Mutating a nanobody against a RelE/ParE family toxin

The target is a type II toxin-antitoxin system RelE/ParE family toxin from Bacteroidota: MKREIRLSKRAMQKLDSLLVYLEEEWSTKVKYEFVQKLDKSLKQIQKLPDSFPESEKIRGLRKCVVTKQTTVFYRYSEATIDVVTIFDNRKNPKSLKKETKE

The starting nanobody, numbered sequentially along its chain, is: QVQLQESGGGLVQPGGSLRLSCAASGRTGRVFGMGWFRQAPGKGREFVASIITIIGGTDYTDSVKGRFTISRDNAKNTMYLQMNNLKPEDTATYYCARNDGGGSLRLAANYDHWGQGTQVTVSS

The two are predicted to dock like this:
Amino acid sequence: MKREIRLSKRAMQKLDSLLVYLEEEWSTKVKYEFVQKLDKSLKQIQKLPDSFPESEKIRGLRKCVVTKQTTVFYRYSEATIDVVTIFDNRKNPKSLKKETKE
Amino acid sequence: QVQLQESGGGLVQPGGSLRLSCAASGRTGRVFGMGWFRQAPGKGREFVASIITIIGGTDYTDSVKGRFTISRDNAKNTMYLQMNNLKPEDTATYYCARNDGGGSLRLAANYDHWGQGTQVTVSS
């Protein structure tokens, strides 16, 4: 009954790049702390996927702010939570729209 | 060139516990997820548990929730399945598997590499 969390290829690539960045430019501790925050956010999405705001730019997507700089964009069905991308909130909105079309 | 080796199976009484291990060897590329499946005699291969390796997110089939815990030790490149409060219906050959390409981790067809299996028998 619990919805399966799935990551798109793009979301997976974005996350991998972010984790490498956090570990190299900050520390393994900072990377781990981010992963813990992301895990908590994904669990909240699983429990109440319609409780997070819809994206104003892209119909059908919802957003969950994980940290000040990091937002998860997802859609859901009865069976799944599909993470479409992970994005810095300060980035150009046109870039976000391109990333979510996949 | 990826090899998966299960261990830790055996005979146990109802209510008992076992810990299964899945050691991965060989040059490993990017791994999206890993999972445990089981197959009882006369039945198809059934999803048990999975972990999304990059973020640690876990998923379980309903019949094992609260009793089984999937985890991994990155330093040893080993995945575990802690099985508590075992029941006769848990009797099966247990397989570990690796998904490199994404998609649903609940579907056996999405897994690219498989171990050879370890037997778990729960009987009084």

Every structure and outcome here reflects how a computer model sees the interface, and none is a laboratory measurement.

1. S104T adds a methyl group to the binder's Ser104, a CDR3 residue that hydrogen-bonds to the target's Glu4. Predicted association is disfavored relative to the working design, which for now is the starting nanobody. The variant cannot be placed reliably on the target. Threonine keeps the hydroxyl, so its branch may make the bond harder to form.

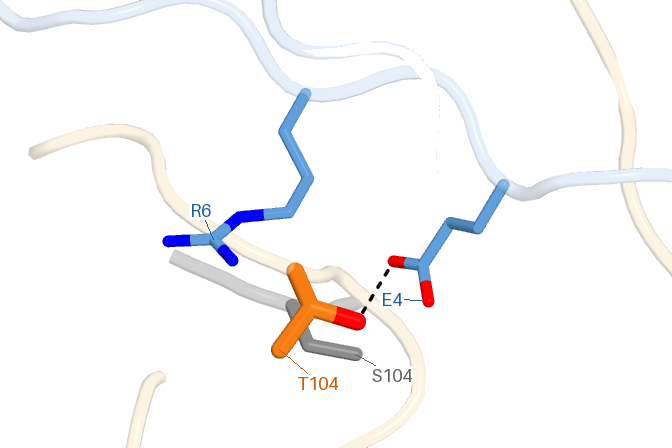
S104T beside the target's Glu4 and Arg6, with the old side chain gray, the new one orange and target residues blue. Throughout, dashed lines are the polar contacts of just the one model drawn; the description keeps to bonds found in a majority of the models.

2. I55M lengthens Ile55 in CDR2, which grazes the target's helical residues Leu15, Val35, Leu38 and Leu42. The mutation is expected to lower affinity. No dependable binding arrangement emerges. Methionine suits a greasy patch chemically, but its flexible chain may cost more to hold still.

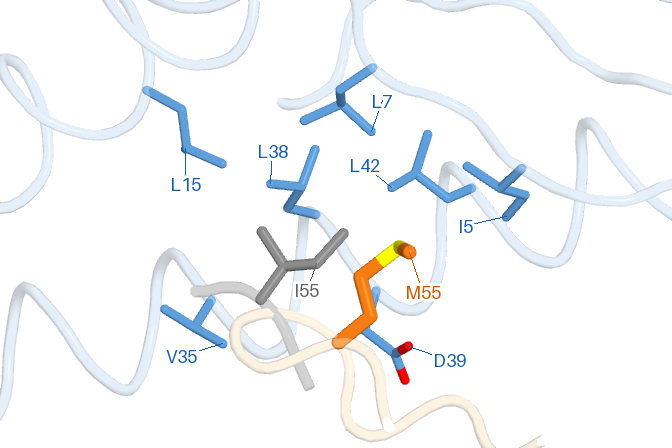
I55M with the target's Leu15, Val35, Leu38 and Leu42.

3. R106Y replaces Arg106 in CDR3, which hydrogen-bonds to the backbone of the target's Lys2 and lies against Glu4. Benchmarked against the working design, the variant ranks lower for predicted binding. Its position on the target is uncertain. A stiff, neutral ring probably cannot match arginine's reach and positive charge beside a glutamate.

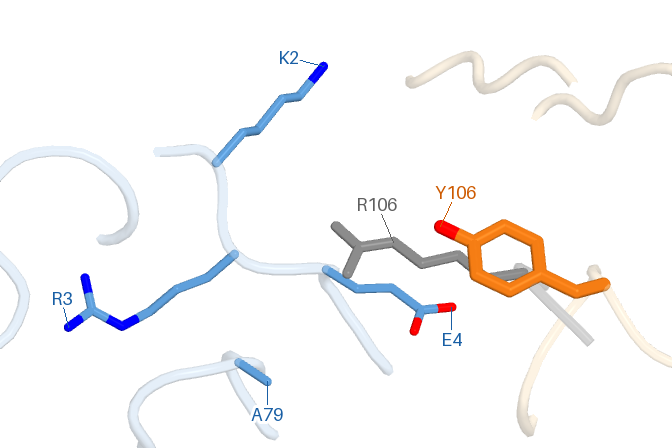
R106Y near the target's Lys2, Arg3 and Glu4.

4. I55L moves the branch point of Ile55, the binder's light contact with the hydrophobic helix faces. Incorporating it is predicted to reduce affinity. The complex is not modelled with confidence, so there are no contacts to explain why so conservative a change matters in this background.

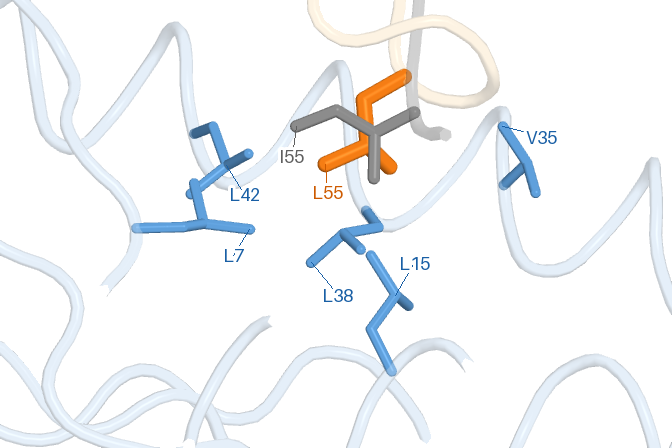
I55L among the target's Leu7, Leu15, Val35, Leu38 and Leu42.

5. G57L puts a side chain on Gly57 in CDR2, which only brushes the target's Asp39. Predicted association is strongly favored over the working design. Leu57 packs against the target's Ile5, while the binder's Ile52 moves from Ile5 to Leu7 and its Ile54 gains Met12. The binder's Arg30 stops packing on Asp16 but keeps their salt bridge. Leucine probably fills hydrophobic space that glycine leaves empty, and G57L enters the working design.

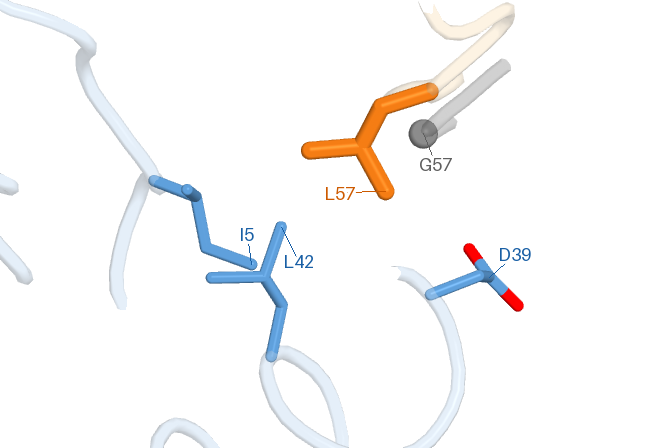
G57L with the target's Ile5, Asp39 and Leu42.

6. G101N adds a polar amide at Gly101 in CDR3, which skims the target's Lys9. The mutation is expected to leave affinity about where it is. Asn101 finds no lasting partner, suggesting that it lies at the edge of the interface. The working design keeps glycine.

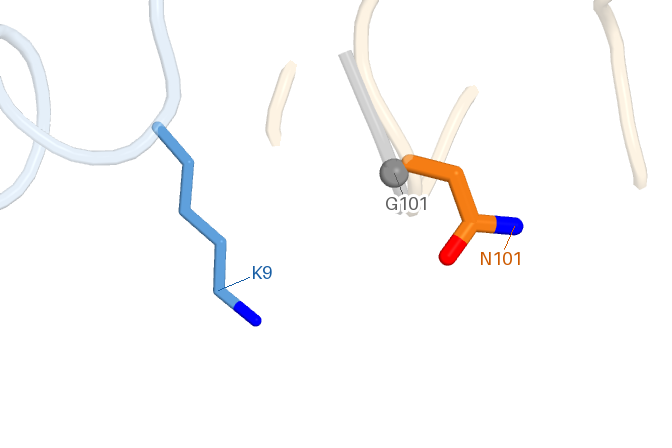
G101N near the target's Lys9.

7. F32W enlarges Phe32 in CDR1, whose ring rests on the target's Leu7 and Met12. The variant ranks far below the working design for predicted binding. It has no trustworthy placement on the target. Tryptophan's double ring may be too wide for this site.

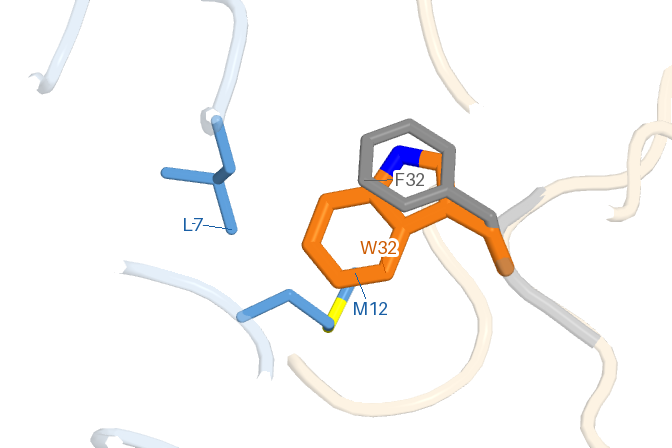
F32W, laid onto the earlier design's pose, with the target's Leu7 and Met12.

8. R106V shortens Arg106, the binder's link to the target's Lys2 backbone and Glu4. Incorporating it is predicted to reduce affinity sharply. The nanobody shifts, leaving Val106 just touching the target's Tyr32, and the binder's Ile52 and Ile54 lose Leu7 and Met12, respectively. These distant losses suggest that arginine helps set the orientation of the whole binder.

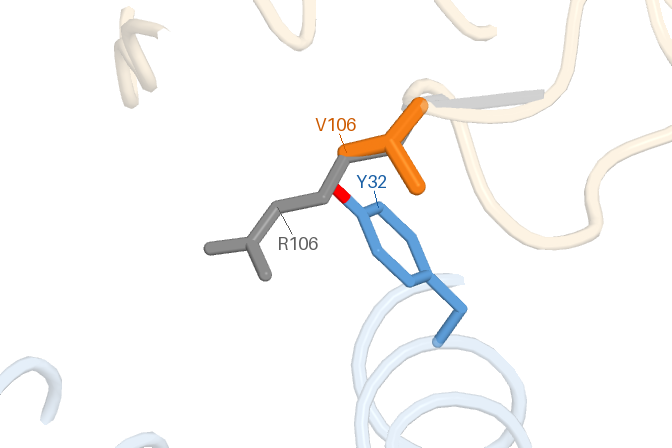
R106V and the target's Tyr32, with the old binder laid onto the new pose.

9. I55L is tried again, now with Leu57 present and Ile55 lightly touching the target's Leu7, Leu15, Leu19, Val35, Leu38 and Leu42. Predicted association is on par with the working design. The binder shifts, and Leu55 packs on Leu38. The binder's Val31 gains Met12 and Leu15 and its Arg30 packs on Asp16, but its Phe32 loses Leu7 and Met12 and its Ile54 loses Met12. Gains and losses seem to cancel, and Ile55 stays. Comparison with trial 4 shows that a mutation's effect can depend on its neighbors.

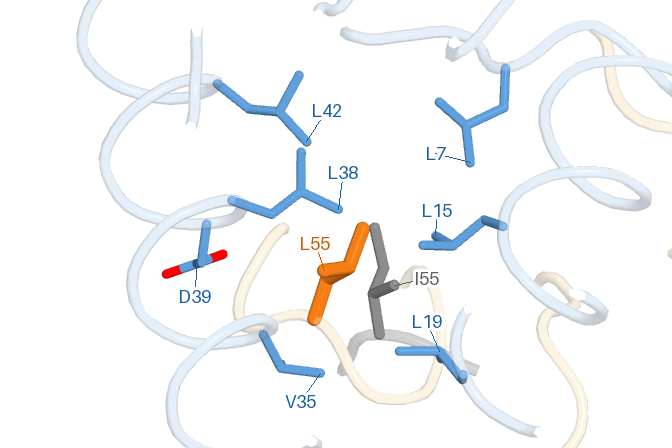
I55L with the target's Leu15, Leu19, Val35, Leu38 and Leu42.

10. D59S removes the negative charge of Asp59 in CDR2, which sits close to the target's similarly charged Glu4. The mutation is expected to lower affinity greatly, and no reliable complex is found. Relieving a repulsion would normally help, so the contacts do not explain this. Aspartate might support the binder's own loop structure.

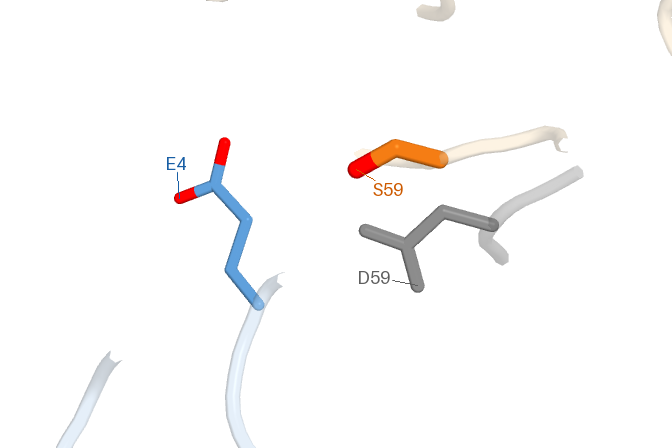
D59S beside the target's Glu4.

11. G103Y places a large ring at Gly103 in CDR3, which makes glancing contact with the target's Arg6. Against the working design, the variant ranks much lower for predicted binding. Where it sits on the target is unclear. The loop may lack room for tyrosine, or need a backbone shape that glycine adopts more easily.

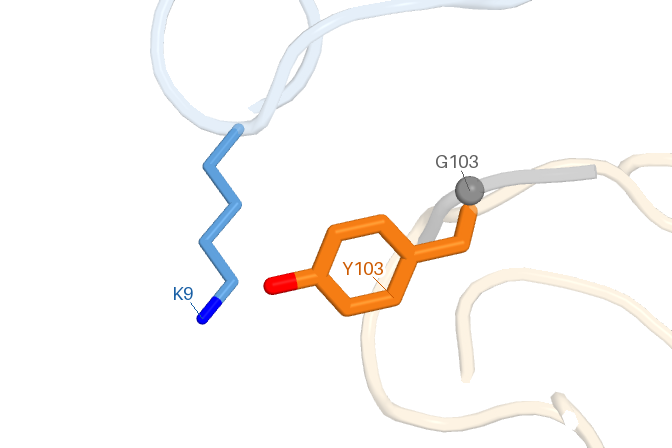
G103Y, laid onto the earlier design's pose, near the target's Lys9.

12. V31P changes Val31 in CDR1, which has no consistent contact with the target. Incorporating it is predicted to boost affinity. Pro31 has no consistent contact either, so the gain appears indirect. Proline restricts the backbone and may steady the loop that presents the binder's Phe32. V31P joins G57L in the working design.

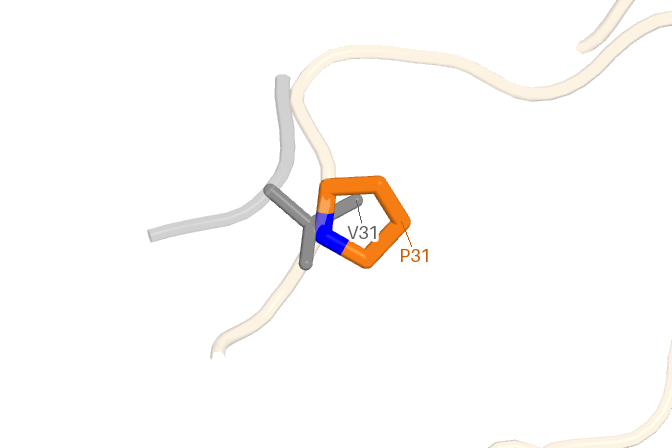
V31P, with no target residue close enough to be drawn.

13. F32Y adds a hydroxyl to the binder's Phe32, which lies on the target's Leu7 and Met12. Predicted association is favored over the working design. Tyr32 keeps both packing contacts and hydrogen-bonds to the backbone of Leu7. The likely benefit is a new polar anchor on a ring that already fits, and F32Y is carried forward.

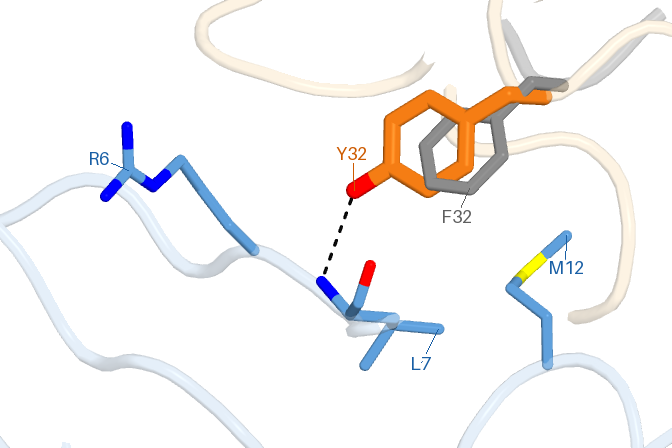
F32Y with the target's Arg6, Leu7 and Met12.

14. Y32S removes the ring of the binder's Tyr32, which covers the target's Leu7 and Met12 and bonds to the Leu7 backbone. The mutation is expected to lower affinity. Ser32 retains only Met12. Serine has a hydroxyl too, but is apparently too short to deliver it to Leu7.

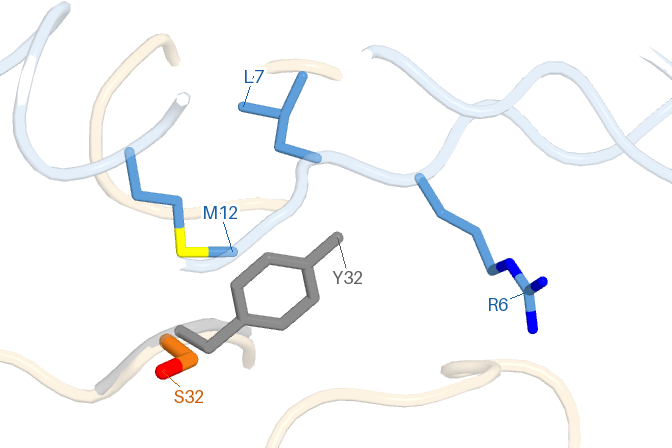
Y32S near the target's Arg6, Leu7 and Met12.

15. R30S replaces Arg30 in CDR1, the salt-bridge partner of the target's Asp16. The variant ranks about level with the working design for predicted binding. Ser30 makes no persistent contact, so the bridge seems to contribute little, as is common when water competes for both charges. Arg30 is retained.

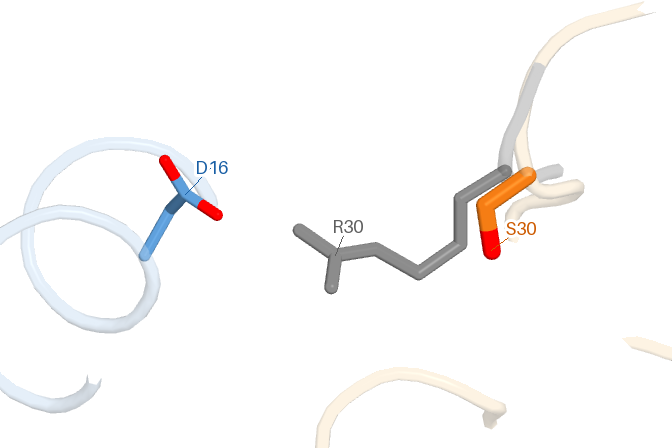
R30S beside the target's Asp16.

16. I54L reshapes Ile54 in CDR2, which packs along a target helix at Met12, Leu15, Asp16 and Leu19. Incorporating it is predicted to cut affinity substantially. Leu54 touches the same residues, so the contacts do not account for the drop. Isoleucine's branch next to the backbone may give a closer fit or a better loop shape.

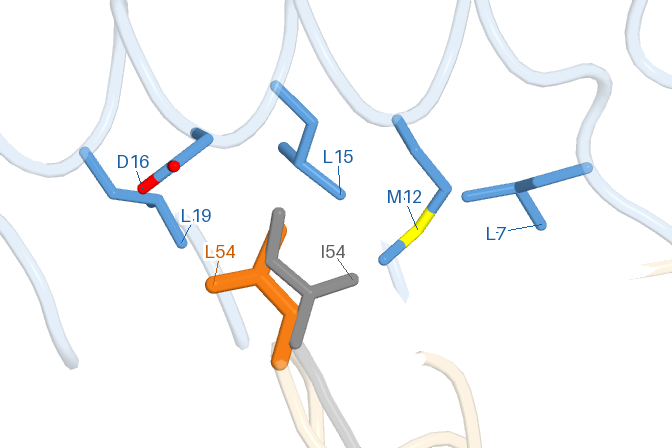
I54L against the target's Met12, Leu15, Asp16 and Leu19.

17. I52T makes Ile52 in CDR2, which packs on the target's Leu7, smaller and more polar. Predicted association is strongly disfavored relative to the working design. Thr52 has no stable contact with the target. It probably leaves a gap and puts a hydroxyl in greasy surroundings.

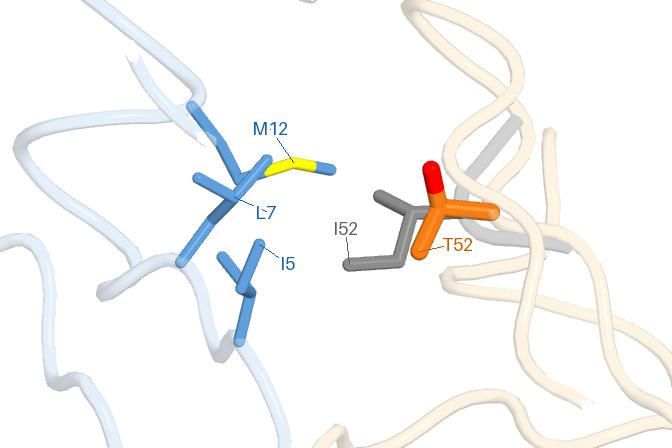
I52T with the target's Ile5, Leu7 and Met12.

18. Y32I puts a branched aliphatic side chain in place of the binder's Tyr32, the partner of the target's Leu7 and Met12. The mutation is expected to lower affinity severely. Ile32 keeps Met12 but loses both the packing and the hydrogen bond at Leu7. Hydrophobicity alone seems insufficient, and since serine costs less with the same remaining contact, the branch may also fit awkwardly.

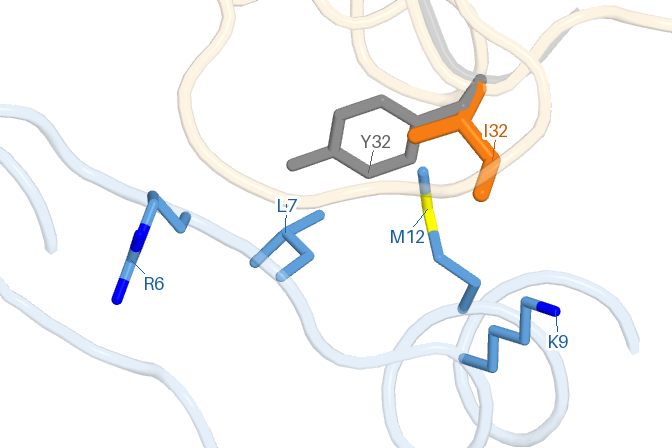
Y32I near the target's Leu7, Lys9 and Met12.

19. R106S trims Arg106, which by now packs on the target's Met1 as well as Glu4 and still bonds to the Lys2 backbone. The variant ranks far lower than the working design for predicted binding. Ser106 scarcely reaches Glu4, and the binder's framework residue Asp62 loses Met1. As with tyrosine and valine, the likely problem is the loss of a long, charged hydrogen-bond donor.

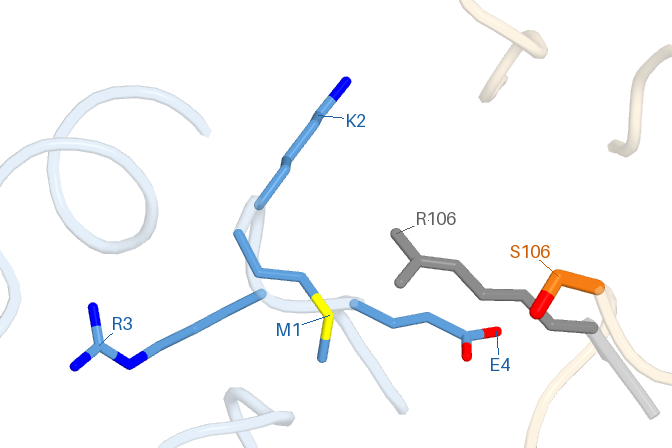
R106S with the target's Met1, Lys2, Arg3 and Glu4.

The best design overall carries V31P/F32Y/G57L. Its interface is modelled with confidence, and it is predicted to bind far better than the starting nanobody: QVQLQESGGGLVQPGGSLRLSCAASGRTGRPYGMGWFRQAPGKGREFVASIITIIGLTDYTDSVKGRFTISRDNAKNTMYLQMNNLKPEDTATYYCARNDGGGSLRLAANYDHWGQGTQVTVSS

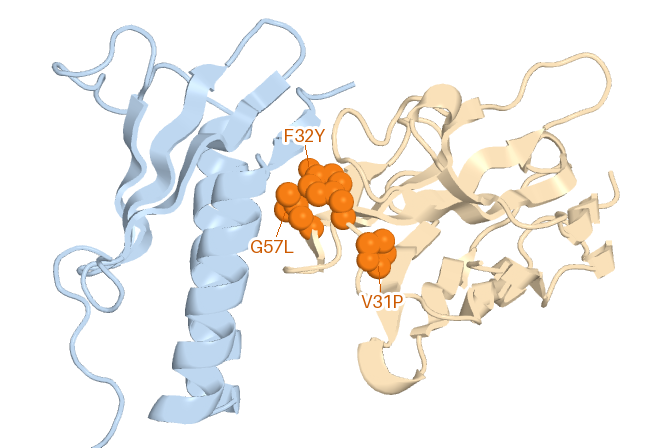
The whole final complex, with the target pale blue, the binder pale orange and the side chains that differ from the start as orange spheres.

The predictions favor a binder that covers the hydrophobic surface where the target's N-terminal strand meets its helices. CDR2 does this with aliphatic side chains: Ile52 on the target's Leu7, Ile54 along the helix from Met12 to Leu19, Ile55 on Val35 and Leu38, and Leu57 on Ile5 and Leu42. In CDR1, position 32 does best with a single aromatic ring whose hydroxyl reaches the target's Leu7 backbone, and proline is favored beside it at 31.

At the target's N-terminus, the predictions favor polar anchors from CDR3. Ser104 and the backbone of Leu105 hydrogen-bond to the target's Glu4, while Arg106 lies against Met1 and Glu4 and bonds to the Lys2 backbone. The binder's positions 30 and 101 look more forgiving.

The changes to avoid, on these predictions, are added bulk at the binder's Gly103 or Ser104, an oversized ring or no ring at 32, a small polar residue at 52, and loss of Arg106. Even leucine for Ile54 is disfavored, and neither leucine nor methionine improves on Ile55. Asp59 is best kept despite its apparent repulsion with the target's Glu4.